Reading a small helical binder against a Pseudomonas phospholipid-binding protein

Our target is a phospholipid-binding protein from Pseudomonas, or perhaps one domain of it: MKLHSFEHYSHDLAMAARDSWTTARVKSALTRADPNFGLHIHVKTHGGAVSLSGMVDTHRQCDQAIELTRSVQGVVDVEASGLRTHVFKPGTYDDE
Against it we set a minibinder of 64 residues, and this is where it starts: MSLEELVREFLREFREKLERGVSREEFREFFRRYYRKFALFMGPEEADRFFDKLFRMAEREYLQ

Co-folded model of the target and the binder:
């Protein structure tokens, strides 16, 4: 067995465990705020950077999901380009 | 106990078992025991994802 290889492996596993825990906490925070966030937002974490993707009803809900995700301890950055609004027409769910 | 303490403990025991060359059954028991602990921190869905990633990484490095 190669000890140098295990040290890199163990570092990667520690990062993965931390990322998995961050993902779980973000999913929990989103679901507590709105069950539809839990149903429709996919959450992935890599190196403390959280990616949100999926569908929400309004731009306000999109902003809320981003803000909630940023508030979770251990989140370094939030990327939400994959988060879409479910609209029948452009601007239907604008914050008014 | 913190998640970082759990990870450190897990990795120390994992390294020891790899160096010793234990049976498949001992590895299965070891992973099952630690799976329960990780699931308390992150829930079963994320623990499943983590352990799937762990197995894929280990197969590339040590179980060929």

Where do the two meet? On the target, along a helical stretch from L3 to K27, with M1 in the loop just before it. Much of that surface is greasy: F6, Y9, L13, A14, A16, A17, W21. Charges sit among these residues, with E7 and D12 negative, R18 and K27 positive. The binder answers with three helices. Helix 1 brings L3, V7, L11, F14, R15 and L18; helix 2 brings F41 and M42; helix 3 brings E45, E46, F50, L54, M57 and Y62. Every structure and every outcome discussed here is computed, not measured, so when we speak of binding we are speaking of a prediction. We change one residue at a time and compare each candidate with the reference, the best design so far.

Begin in the middle of helix 1, where the binder's L11 rests against the target's S10 and L13. The edit is L11F, a larger, aromatic side chain. Had we chosen it, would the binder be predicted to hold the target more firmly? No, less firmly, and the reference stays as it is. The model does not settle on a trustworthy position for F11, so there are no new contacts to read. Perhaps the extra bulk is hard to fit here.

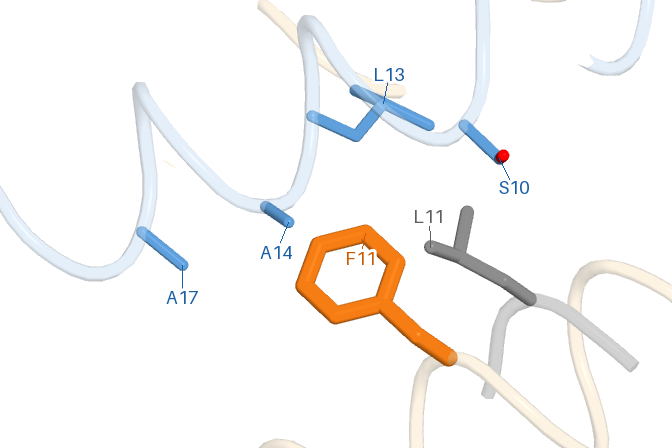
Close-up of L11F, with the old side chain in gray, the new one in orange and the target's S10, L13, A14 and A17 in blue. In every panel, a dashed line is a polar contact in that particular model; a bond that most other predictions lack is treated as absent in the text.

Now helix 2. The binder's F38 sits at the edge of things, only just reaching the target's A17. The edit is F38H, which trades a greasy ring for a more polar one. Would that help or hurt the predicted interaction? Hurt. We keep the reference. The pose of H38 is too uncertain to interpret, and with so little contact to begin with, the interface does not explain the loss.

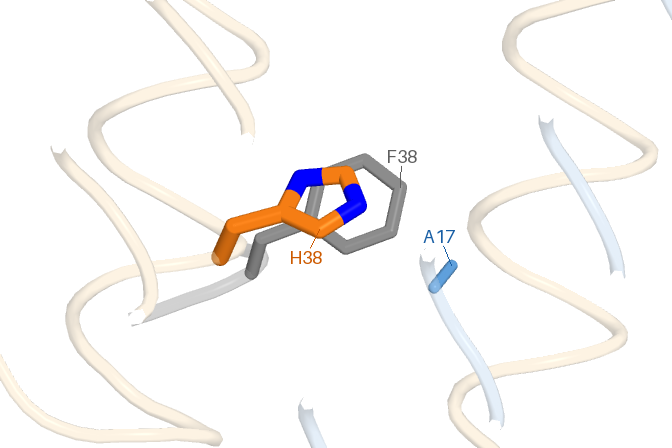
Close-up of F38H beside the target's A17.

Stay on helix 2 and move to M42, which lies against the target's S20. The edit is M42L: still greasy, but branched and shorter. What happens to predicted binding if we go with it? It gets weaker, and M42 remains in the reference. No reliable placement for L42 emerges. We may suspect that the longer, unbranched methionine suits this spot, though the contacts cannot confirm it.

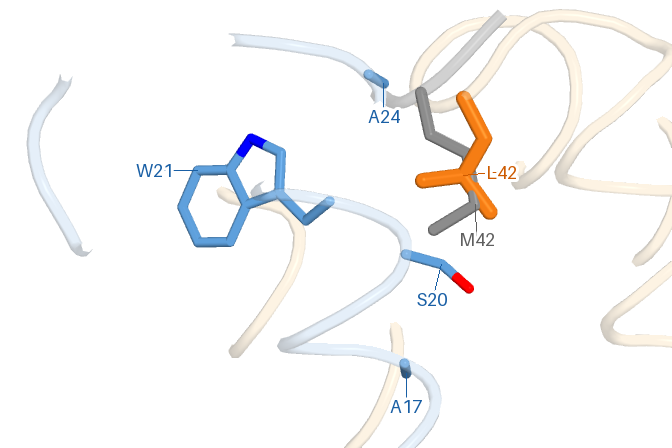
Close-up of M42L near the target's A17, S20, W21 and A24.

Near the end of helix 3, the binder's Y62 looks busy. It touches the target's M1, F6 and Y9, and its side chain hydrogen-bonds to the backbone of F6. The edit is Y62R, which gives up the ring for a long positive chain. Would this candidate be expected to hold on more firmly? No, about as firmly as before, so the reference does not change. R62 keeps no steady contact with the target, yet elsewhere the binder's L11 now touches F6, E46 touches S20 and E61 touches S5. Those gains may offset what is lost.

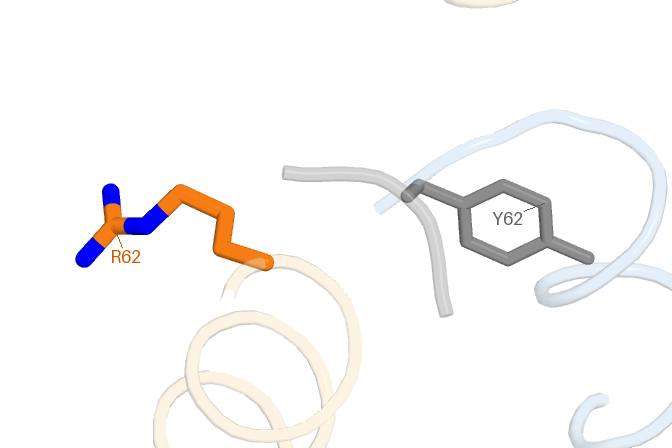
Close-up of Y62R, with the old binder laid onto the new pose and no target residue near enough to draw.

Back to helix 1, near its start, where the binder's V7 meets the target's A14. The edit is V7I, which adds a single carbon to a greasy side chain. Does it help or hurt the modelled interaction? It helps, and V7I is carried into the reference. I7 now reaches A17 as well as A14, and the binder's E4 gains contact with R18. The likely reason is size: a slightly longer greasy chain covers more of a surface lined with small alanines.

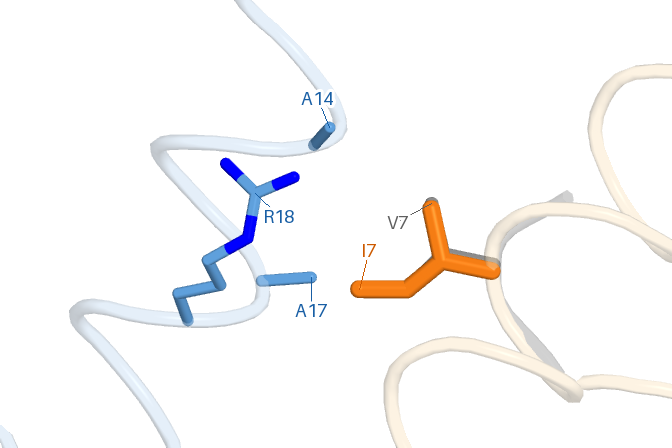
Close-up of V7I with the target's A14, A17 and R18.

The same position again, now holding I7 against the target's A14 and A17. The edit is I7R, a long chain with a positive charge. What happens to predicted binding? It becomes far weaker, and I7 stays. The model offers no dependable pose for R7. A charge facing greasy alanines, with the positive R18 close by, is a plausible culprit.

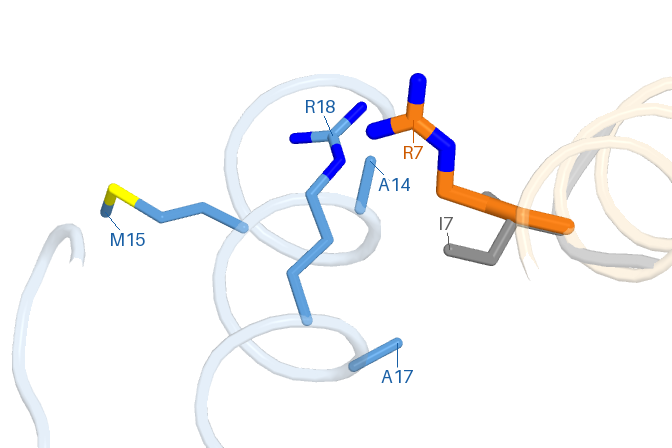
Close-up of I7R, laid onto the earlier design's pose, with the target's A14, M15, A17 and R18.

Farther along helix 1, the binder's R15 lies against the target's F6. The edit is R15L, greasy and uncharged. Facing an aromatic ring, would leucine be predicted to grip more firmly? No, much less firmly, and R15 stays in the reference. The new side chain cannot be placed with confidence. The inference is that the positive charge matters, since the target's negative E7 is a neighbor of F6.

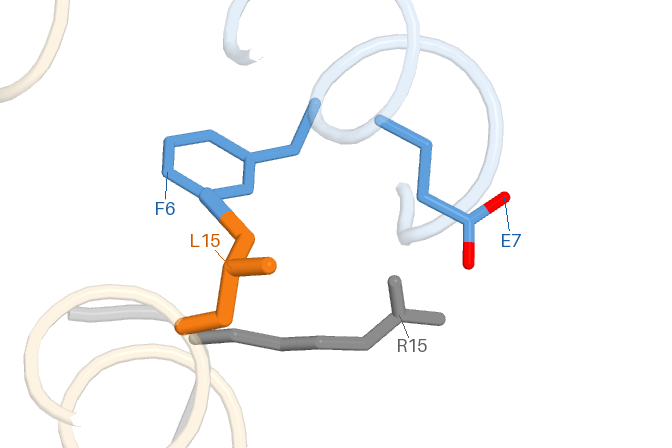
Close-up of R15L with the target's F6 and E7.

Cross to the middle of helix 3, where the binder's F50 is set among the target's L13, A16 and A17. The edit is F50M, which keeps the grease but loses the ring. Would it help or hurt, by the model's reckoning? It hurts, and badly; the reference keeps F50. M50 has no pose we can trust. A reasonable guess is that the broad aromatic ring fills this place in a way a thin chain does not.

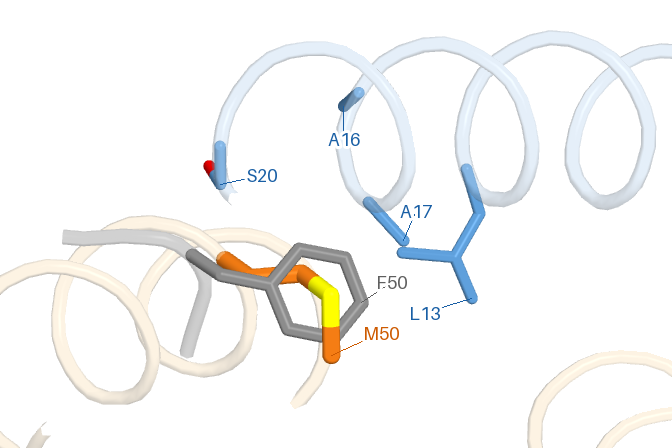
Close-up of F50M with the target's L13, A16, A17 and S20.

Now the very start of helix 1, where the binder's L3 touches the target's W21. The edit is L3F, leucine to a larger aromatic. What happens to predicted binding if we take it? It improves greatly, and L3F joins V7I in the reference. F3 touches A17, R18 and W21. There is a price elsewhere: K53 no longer touches A16, L54 loses its backbone hydrogen bond to Y9, and Y62 lets go of Y9. The wider reach of the ring probably outweighs these.

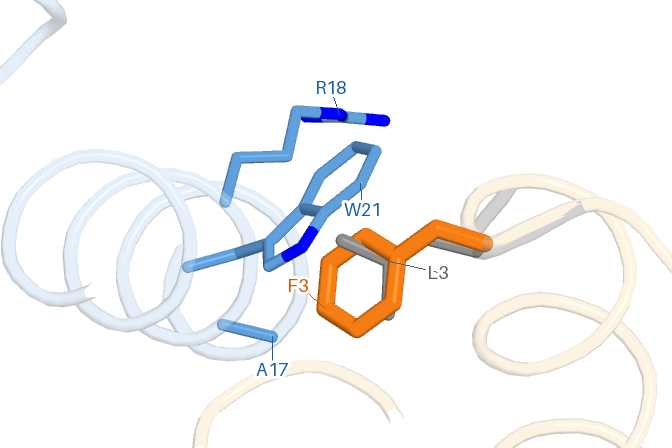
Close-up of L3F with the target's A17, R18 and W21.

Is it the ring that counts, or only the size? F3 touches the target's A17, R18 and W21, and the edit is F3M, long and greasy but not aromatic. Would this candidate be expected to bind more firmly? No, less firmly, so F3 stays. M3 still meets A17 and W21 but loses R18, and the binder's F41 loses its backbone hydrogen bond to W21. An aromatic side chain seems to suit this spot better.

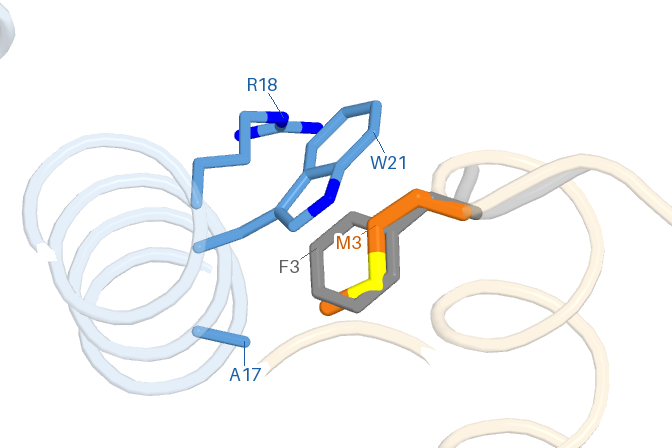
Close-up of F3M with the target's A17, R18 and W21.

Next door, the binder's E4 touches the target's R18 and forms a salt bridge with it. The edit is E4K, which reverses the charge. Help or hurt, in prediction? Hurt, and severely; E4 is kept. K4 holds no steady contact with the target, though the binder's R15 picks up a contact with E7. The inference is simple: two positive charges repel where an attraction used to be.

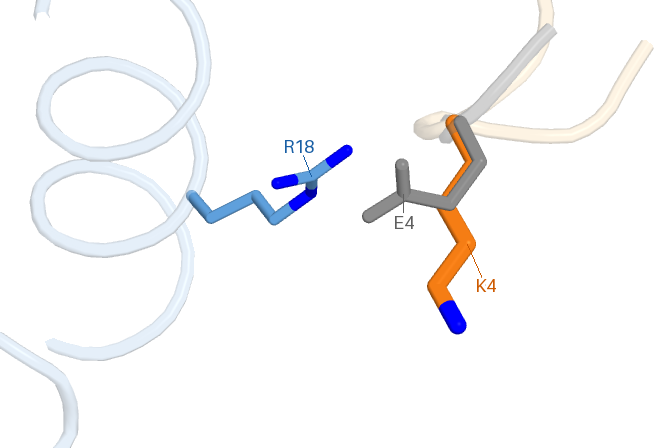
Close-up of E4K with the target's R18.

Helix 3 has a similar arrangement. The binder's E46 touches the target's T23 and A24 and makes a salt bridge with K27. The edit is E46R, another reversal. What happens to predicted binding? It grows far weaker, and the reference stands. R46 has no clear resting place in the model. Again, like charges facing each other are the likely trouble, with K27 on the other side.

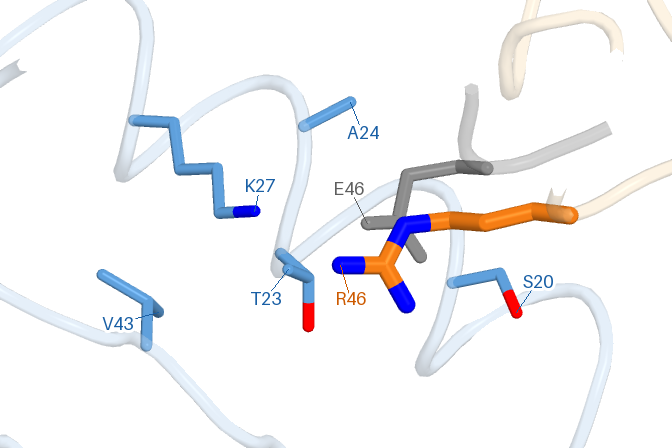
Close-up of E46R with the target's S20, T23, A24, K27 and V43.

Return to M42 on helix 2, which in the present reference touches both S20 and W21 of the target. The edit is M42Y, larger and aromatic. If a ring serves well at position 3, would one here be predicted to tighten the hold? No, it loosens it a great deal, and M42 remains. Y42's position is too doubtful to describe. A bulky, rigid ring may simply not fit where a slim methionine does.

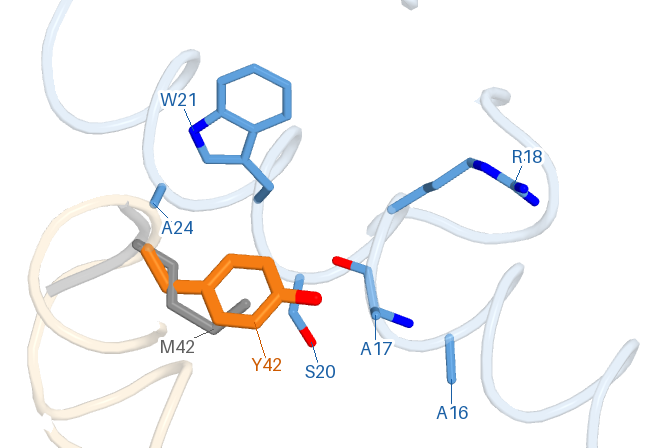
Close-up of M42Y, laid onto the earlier design's pose, with the target's A16, A17, R18, S20, W21 and A24.

On helix 1 again, the binder's L18 lies against the target's F6. The edit is L18P. Would proline help or hurt the computed interaction? Hurt, by a wide margin, so L18 stays. P18 makes only a glancing contact with M1, and L11 loses S10. The binder's E61 does gain contact with Y9 and a hydrogen bond to it, but that is not enough. Proline fits poorly inside a helix, which probably accounts for much of the damage.

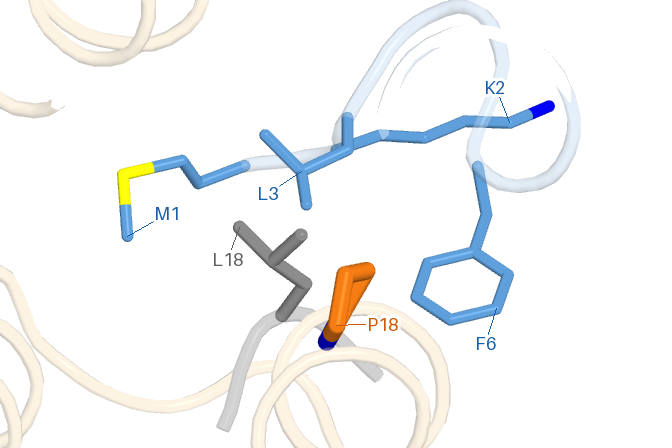
Close-up of L18P with the target's M1, K2, L3 and F6.

Near the end of helix 3, the binder's E61 touches the target's M1. The edit is E61A, small and uncharged. What happens to predicted binding if we cut the side chain back? It improves, and E61A enters the reference beside V7I and L3F. A61 touches both M1 and Y9, and the binder's M57 now reaches D12. Perhaps a small, nonpolar residue sits more easily beside greasy M1 than a charged one.

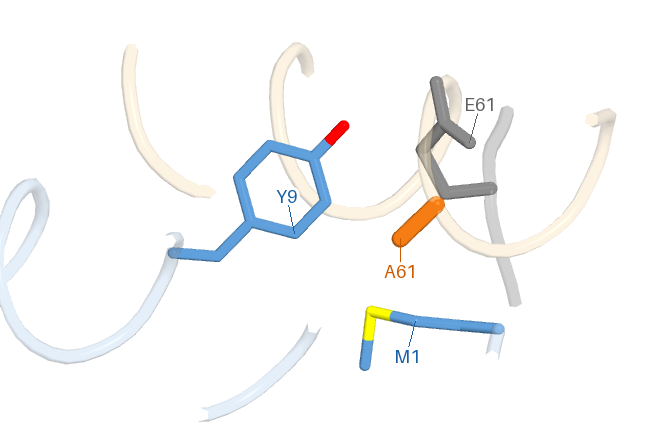
Close-up of E61A with the target's M1 and Y9.

One more look at R15, which now touches the target's L3 and F6 and forms a salt bridge with E7. The edit is R15K, which keeps the charge on a different chain. Would lysine be expected to hold more firmly? No, about as firmly as before, and the reference keeps R15. K15 still touches F6, but its contact with L3 and the salt bridge to E7 no longer appear. Keeping the positive charge may be what spares this candidate the loss seen with leucine.

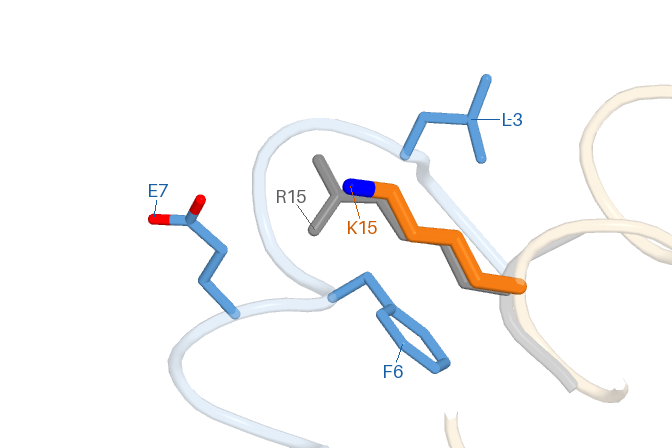
Close-up of R15K with the target's L3, F6 and E7.

So the best design overall is the reference we now hold, the start plus L3F, V7I and E61A, and it is predicted to bind far better than the start: MSFEELIREFLREFREKLERGVSREEFREFFRRYYRKFALFMGPEEADRFFDKLFRMAERAYLQ

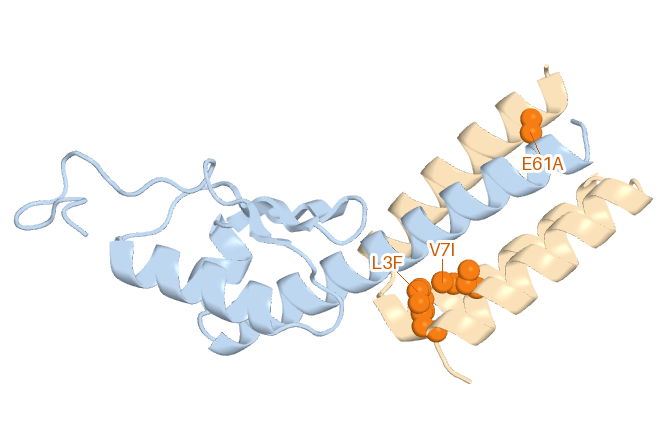
The whole final complex, with the target in pale blue, the binder in pale orange and the side chains that differ from the start as orange spheres.

What, then, does this target want from a binder? The predictions favor a greasy face on helix 1, with an aromatic ring at position 3 for A17, R18 and W21, isoleucine at 7 for A14 and A17, and leucine at 11 and 18. They favor phenylalanine at 50 against A16 and A17, and methionine at 42, where both a shorter and a bulkier side chain do worse. Around this face, charges should be matched: negative at 4 for R18 and at 46 for K27, positive at 15 near E7, where lysine does about as well as arginine. At 61, small and uncharged is preferred to glutamate. Position 62 seems tolerant, at least of arginine, while F38 is best kept for reasons the contacts do not show. What should we avoid? Reversed charges opposite R18 or K27, a charge among the alanines, proline within helix 1, and the assumption that a bigger ring is always better: it serves at 3, but not at 11 or 42.